# Shaping a helical minibinder against an IrrE-like protein

The target was an IrrE N-terminal-like domain-containing protein from Bacillota.

Target sequence: MIKNIVVELVKKYKTNCPFALAKELNINITYEPLGQTMGYYTKDFRIKFIHINQHLIKKERIFTCAHELGHAVVHTNVNTPFLKRHTLFSVAKIEREANTFAVELLLPDSTLQEYQEASLYTLADIAGIPKKLAELKKF

Starting binder, 86 residues: MTIKERAEETLAILREQLDELEENAGGDPEEVDKLAGKIQSRIEGLIALLIKQKGPEFREVKEEVFSARDRFNALAEEIVERWEAQ

Predicted starting complex, target first:
């Protein structure tokens, strides 16, 4: 489960900051002009890069880093030749998993338990999670 | 033809394929997924070609290719959600 991967990472490195986790995992972060694109992940041989649009506001940079970190952690061996037979399901699954990783990383259960009177959407907004993705949080 | 001109021509084809995917998303799932496979292969090929290019003249076409990838990913999610709801 994606949530378990996130929980183990946070426990191991004692942070839920996606930028700090990228550093611990030897993933390089670079900022560049990307037009309307928020970011992307590349792996060249063994060197991993998260590319973030330099024009993003802070909340967007945090979520983008967390999303791309999800690809770096969860999707290392995805995209073999056989995935072409079910392209749409594979593409949708990969993106859903990266978004779930980001939501679980940025909105840990302890935050929800501490602020039980606040709506999920309010807590997600504070954490930098786009509104439509807040529902990915699993209880 | 230059590398940039080839990329721009291929990008135009890619946009037409994305329009086709969006217009025909309700069609036969096998045919829709076959088109999606061609789109994904074209995106991967464009990214592989352009990520090596360092000149400032490639900035705009690189941004357009990543924008097309973002559009494709969003369409894939929408189509799959539709299929899962049936």
């Amino acid at each position: 489960m994606i949530k378990n991967i996130v929980v183990e990472l946070v426990k191991k490195y004692k942070t839920n900051c996606p930028f700090a986790l990228a550093k611990e995992l030897n993933i390089n972060i670079t900022y560049e002009p990307l037009g309307q694109t928020m970011g992307y992940y590349t792996k060249d041989f063994r060197i991993k890069f998260i590319h973030i649009n330099q024009h993003l506001i802070k909340k967007e940079r945090i979520f983008t880093c967390a999303h791309e970190l999800g690809h770096a952690v969860v999707h290392t061996n995805v995209n073999t030749p056989f995935l072409k037979r079910h392209t749409l399901f594979s593409v949708a699954k990969i993106e859903r998993e990266a978004n779930t990783f980001a939501v679980e990383l940025l909105l840990p259960d302890s935050t929800l338990q501490e602020y039980q009177e606040a709506s999920l959407y309010t807590l997600a907004d504070i954490a930098g999670i786009p509104k439509k993705l807040a529902e990915l949080k699993k209880f | 033809m230059t590398i940039k001109e080839r990329a721009e021509e291929t990008l135009a084809i890619l946009r037409e394929q994305l329009d086709e995917l969006e217009e025909n998303a309700g069609g036969d799932p096998e045919e829709v997924d076959k088109l999606a496979g061609k789109i994904q292969s074209r995106i991967e090929g464009l990214i592989a070609l352009l990520i090596k290019q360092k000149g400032p003249e490639f900035r705009e076409v690189k941004e357009e290719v990543f924008s097309a990838r973002d559009r494709f990913n969003a369409l894939a999610e929408e189509i799959v959600e539709r299929w899962e709801a049936q």

The site had two parts. Loop and strand residues from target P33 to T42 faced mainly the first half of binder helix 3. A largely helical stretch from target R85 to R96, including the hydrophobic L88, F89 and V91, faced helix 2 and the rest of helix 3.

All structures and binding outcomes here were computed rather than measured. Each trial mutated the best design so far, called the baseline.

## Trial 1: F66→V and A85→S

In helix 3, binder F66 lay against target T37 and Y40, while binder A85 had no steady contact. The variant was predicted to bind much more weakly, and both mutations were dropped. No reliable bound arrangement emerged. Losing the aromatic ring was a plausible cause, although the two effects could not be separated.

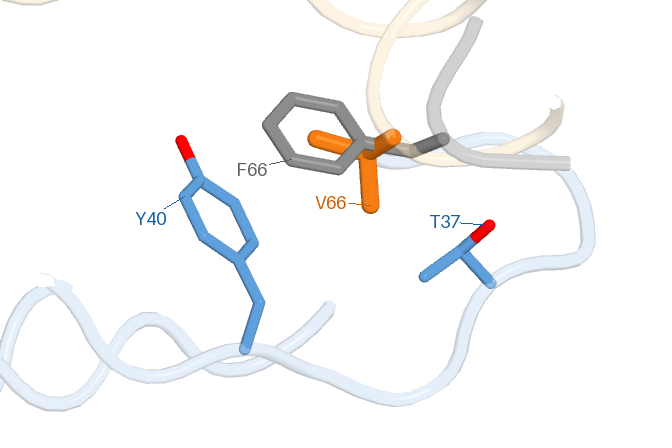
F66→V beside target T37 and Y40, with the old side chain gray, the new one orange and target residues blue. In every panel, a dashed line is a polar contact in that particular model; some don't hold up in repeat predictions, and the text doesn't count them.

## Trial 2: E63→G and E77→D

On the same helix, binder E63 touched target L34 and G35, and binder E77 touched target A92 near the like-charged E95. Predicted binding was far weaker, so the baseline stood. The binder could not be placed confidently. Glycine may have removed packing and loosened the helix, but the shorter aspartate could also have contributed.

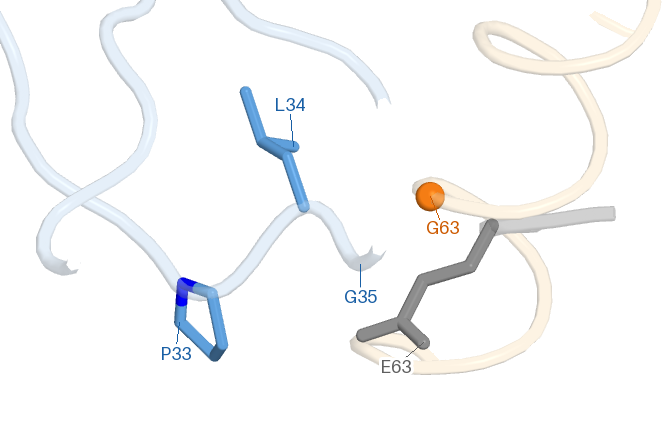
E63→G with target P33, L34 and G35.

## Trial 3: V80→T

Binder V80, late in helix 3, rested on target L88, F89 and A92. This variant was predicted to bind more tightly and became the baseline.

Threonine, similar in shape to valine, kept the L88 and F89 contacts. Binder F72 and A76 now reached target L88, and binder E84 exchanged its salt bridge with target R96 for contact with F89. Binder E77 left target A92 and E95. Better packing nearby or less charge repulsion may have mattered more than the hydroxyl itself.

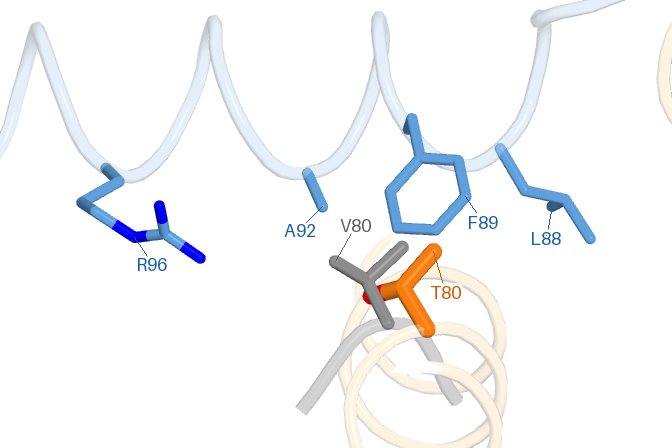
V80→T among target L88, F89, A92 and R96.

## Trial 4: D70→V

Midway along helix 3, binder D70 formed a hydrogen bond with target T37. The mutant was predicted to bind much more weakly and was discarded. Valine only grazed T37, though binder N73 gained contact with target V91. A branched, nonpolar group was probably a poor substitute for the carboxylate beside this polar residue.

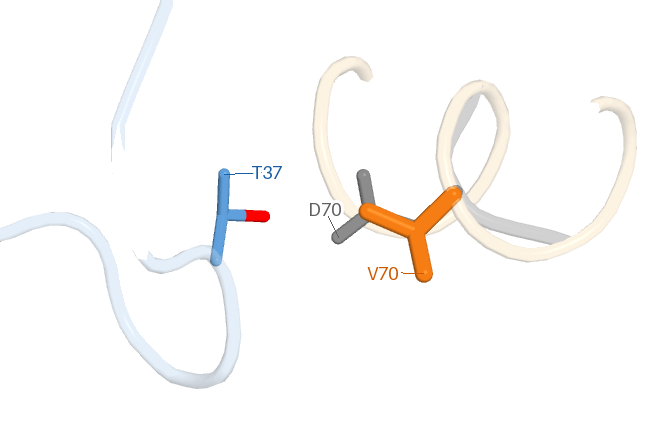
D70→V next to target T37.

## Trial 5: F66→W

The ring of binder F66 leaned on target T37 and Y40. With tryptophan, modelled binding was weaker, so phenylalanine stayed. The new ring touched the same residues, leaving no obvious explanation, though its bulk may have fitted less well.

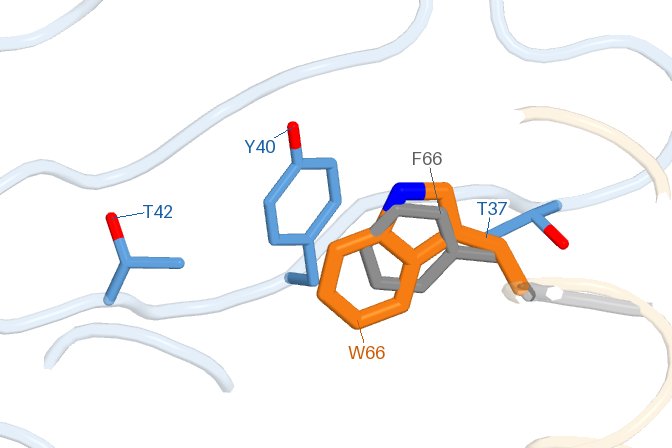
F66→W with target T37, Y40 and T42.

## Trial 6: F66→Y

This mutation added a hydroxyl to binder F66, the partner of target T37 and Y40. The design was predicted to bind more weakly and was set aside. Tyrosine kept both partners, and binder E63 gained a hydrogen bond to the backbone of target G35. The contacts did not explain the loss; partly burying a hydroxyl may have been costly.

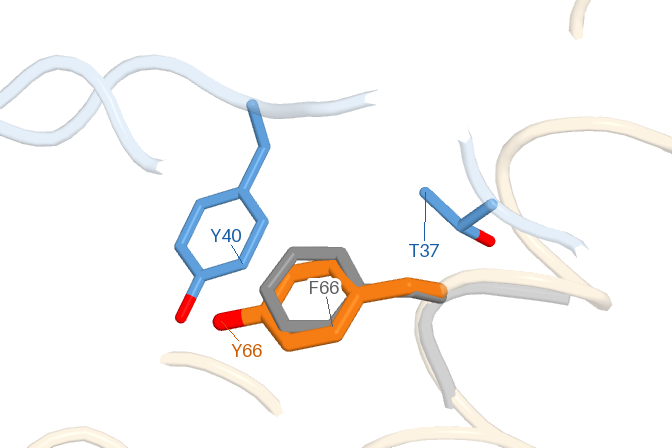
F66→Y against target T37 and Y40.

## Trial 7: Q40→K and N73→L

Binder Q40 in helix 2 touched target T87, and binder N73 in helix 3 touched target E95. Together the mutations gave tighter predicted binding, and both were carried forward.

Lysine reached target V91 as well as T87, leucine stayed against E95, and binder A76 lost contact with target L88. Lysine's long hydrocarbon stem may have extended the packing, but this trial alone could not assign the credit.

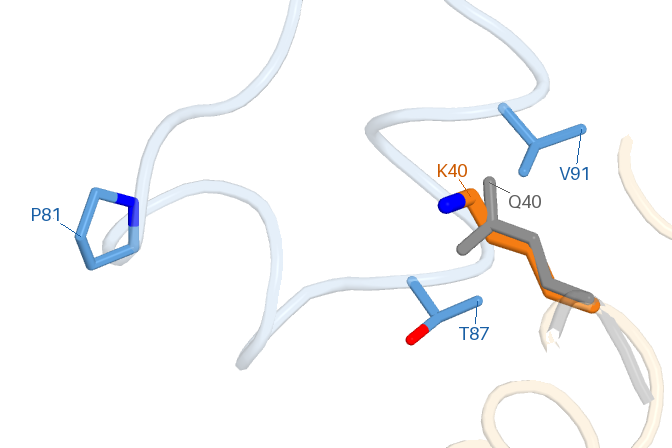
Q40→K near target P81, T87 and V91.

## Trial 8: A36→N and I51→L

In helix 2, binder A36 sat against target T87 and L88, and binder I51 against target T42. The pair was predicted to bind much more weakly and was rejected. No dependable complex was obtained. Asparagine may have crowded a space suited to alanine, although leucine's different branching could also have hurt.

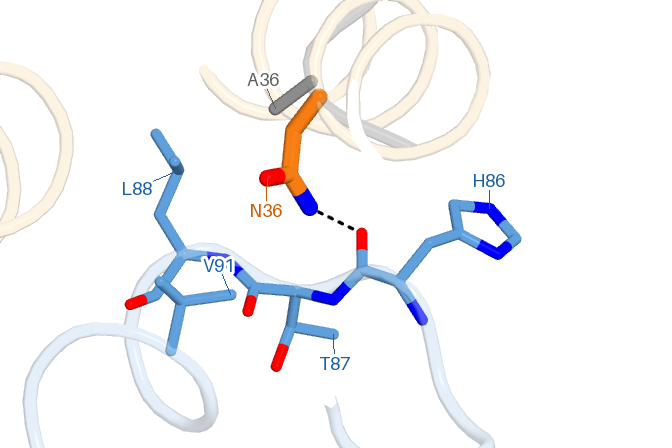
A36→N with target H86, T87, L88 and V91.

## Trial 9: K40→Q

Binder K40, which touched target T87 and V91, was returned to glutamine while binder L73 remained. Predicted binding weakened, so lysine was kept. Glutamine reached only T87. This reversal isolated a benefit from lysine, probably through its contact with V91.

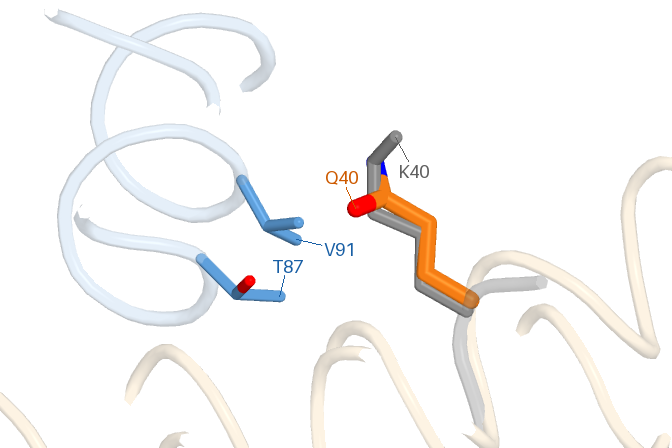
K40→Q beside target T87 and V91.

## Trial 10: A76→L

The methyl group of binder A76, in helix 3, met target V91. The leucine variant was predicted to bind far more weakly, and alanine stayed. The binder had no convincing placement, suggesting that the helices lay too close here to admit a large side chain.

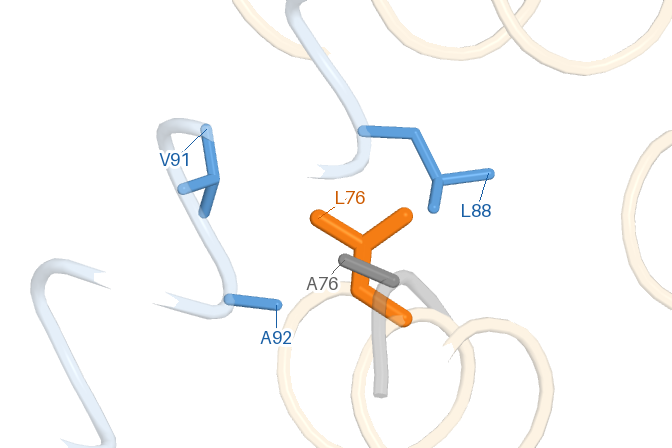
A76→L among target L88, V91 and A92.

## Trial 11: D70→S

In this baseline, binder D70 both hydrogen-bonded to target T37 and pressed against it. Serine made predicted binding much weaker and was not adopted. It kept a hydrogen bond but lost the packing, while binder I51 gained contact with target Y40. A hydrogen bond alone therefore seemed insufficient, and aspartate's reach or charge probably mattered too.

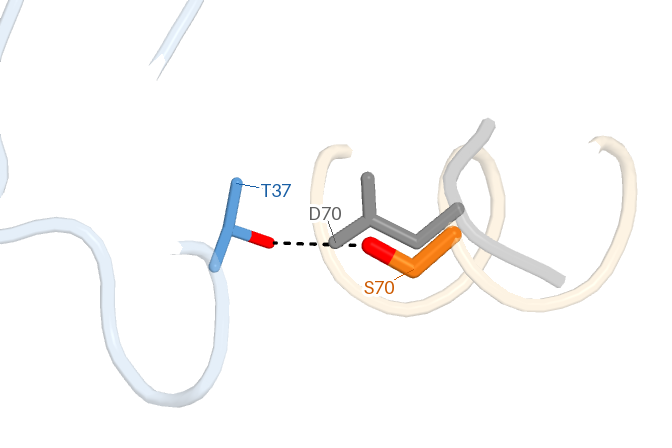
D70→S next to target T37.

## Trial 12: D33→I

Binder D33, in helix 2, lay against target H86 and T87 and hydrogen-bonded to the backbone of T87 and L88. The mutant was predicted to bind much more weakly, leaving the baseline unchanged. No trustworthy bound structure resulted. An isoleucine side chain cannot accept hydrogen bonds from backbone amides, so the mutation likely removed an anchor.

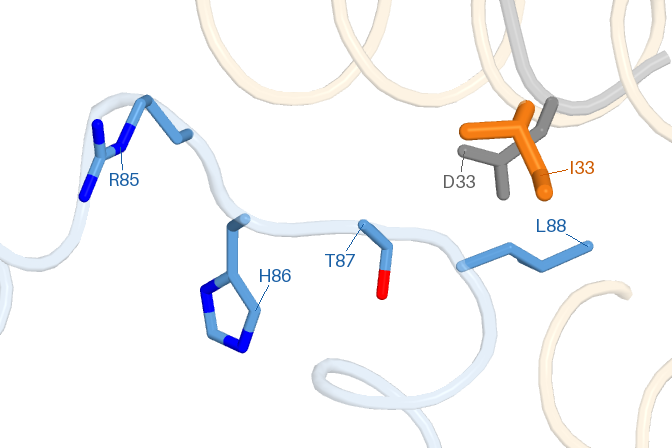
D33→I with target R85, H86, T87 and L88.

## Trial 13: A36→I and F66→L

Binder A36 adjoined target T87 and L88, while binder F66 covered target T37 and Y40. Computed binding was far weaker, and neither mutation was kept. The binder's position was uncertain. Crowding at position 36, loss of the flat ring at 66, or both could have been responsible.

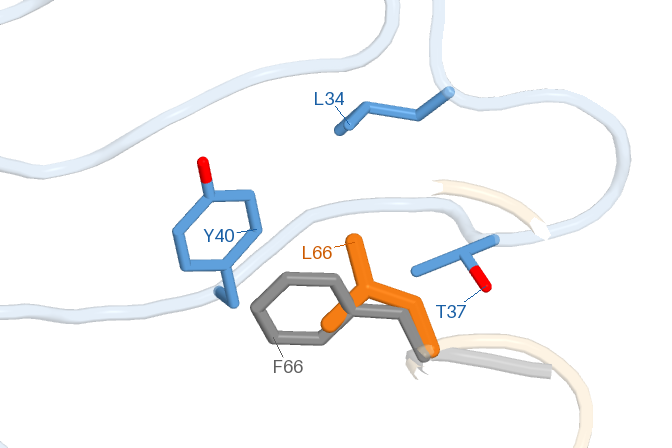
F66→L near target L34, T37 and Y40, with the variant superimposed on the earlier design's pose.

## Trial 14: E63→K and D70→S

Binder E63 contacted target L34 and G35, and binder D70 held target T37 through packing and a hydrogen bond. The variant was predicted to bind much more weakly and was dropped.

Lysine preserved the loop contacts, but serine scarcely reached T37, which gained a hydrogen bond from the backbone of binder F66. Since D70→S alone had caused a large loss, the effect of the charge reversal remained unclear.

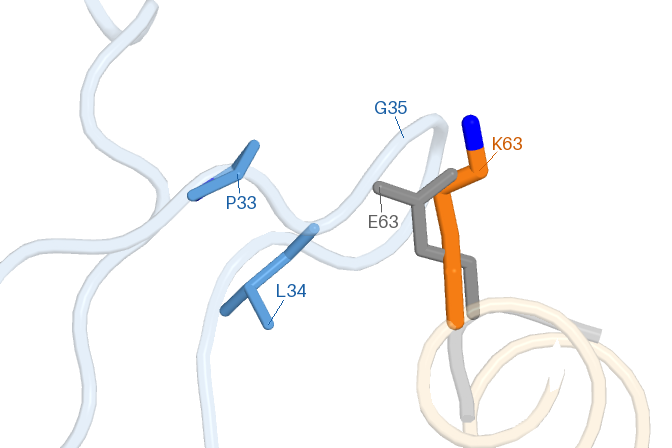
E63→K beside target P33, L34 and G35.

## Trial 15: T80→Y

Binder T80 now nestled against target L88, F89 and A92. With tyrosine the design was predicted to bind more weakly, so the baseline held. The ring touched F89, A92 and R96 but not L88. Binder F72 also lost target L88, and binder W83 and E84 lost target F89, suggesting that the bulky ring disturbed neighboring packing.

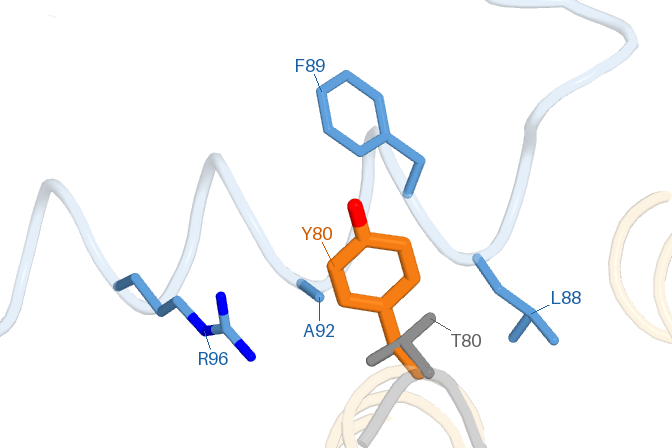
T80→Y among target L88, F89, A92 and R96.

## Trial 16: R59→I, E63→Q and T80→V

Along helix 3, binder R59 touched target P33, binder E63 touched target L34 and G35, and binder T80 touched target L88, F89 and A92. The triple mutant was predicted to bind more tightly and became the baseline.

Each new residue kept the same partners. Binder E77 and E84 gained salt bridges with target R96, and E84 left target F89. Uncharged side chains may have suited the nonpolar part of the loop, and the salt bridges may have helped. No mutation could be credited alone, particularly as threonine had outperformed valine in trial 3.

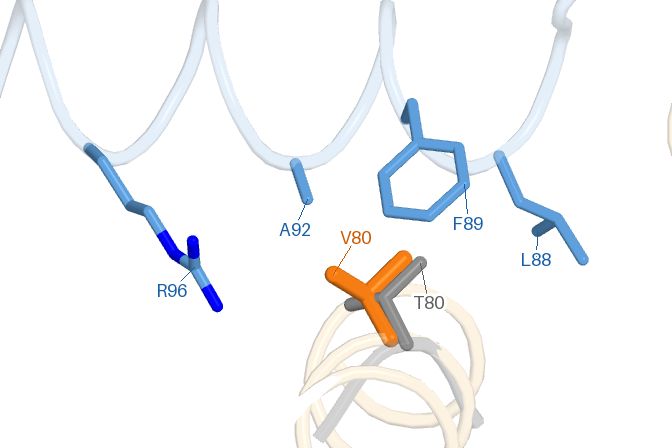
T80→V with target L88, F89, A92 and R96.

## Trial 17: V32→A

Binder V32, in helix 2, only brushed target L88. Alanine weakened predicted binding and was not retained. Its own contact was still marginal, but binder F72 lost target L88 and binder E77 lost its salt bridge with target R96. Valine may have supported the interface indirectly by positioning the helices.

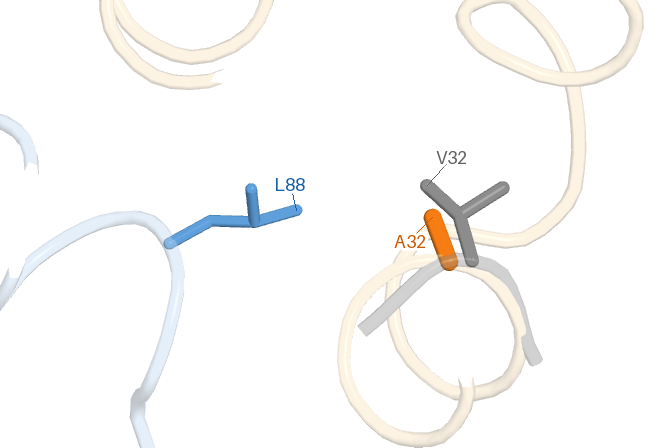
V32→A near target L88.

## The final design

The best design came from trial 16 and was predicted to bind much more tightly than the start. It carried Q40→K, R59→I, E63→Q and N73→L, with position 80 back at valine.

Final sequence: MTIKERAEETLAILREQLDELEENAGGDPEEVDKLAGKIKSRIEGLIALLIKQKGPEFIEVKQEVFSARDRFLALAEEIVERWEAQ

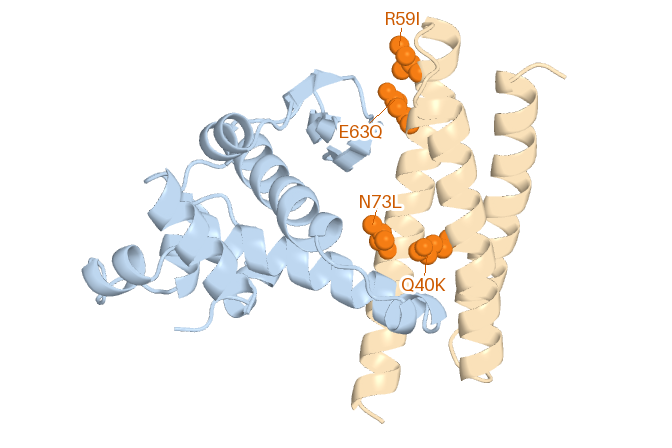
The whole final complex, with the target pale blue, the binder pale orange and side chains that differ from the start as orange spheres.

## What this target wanted from a binder

The predictions favored aspartate at two binder positions: D33 against the backbone of target T87 and L88, and D70 against target T37. Phenylalanine was preferred at binder position 66, over target T37 and Y40. Binder R69 also hydrogen-bonded to the backbone of target G39, but was never varied.

Around target L88, F89 and V91, the predictions favored compact binder residues: alanine at 76, threonine or valine at 80, and probably alanine at 36, which was never changed alone. Binder F72, I79 and W83 supplied further hydrophobic packing, though untested, and lysine was preferred to glutamine at 40. Binder I59, Q63 and L73, like the salt bridges to target R96, were supported only in combination with other changes.

The predictions argued against adding bulk at binder positions 76 and 80, replacing either aspartate, altering the ring at 66, or trimming V32, even though it hardly met the target.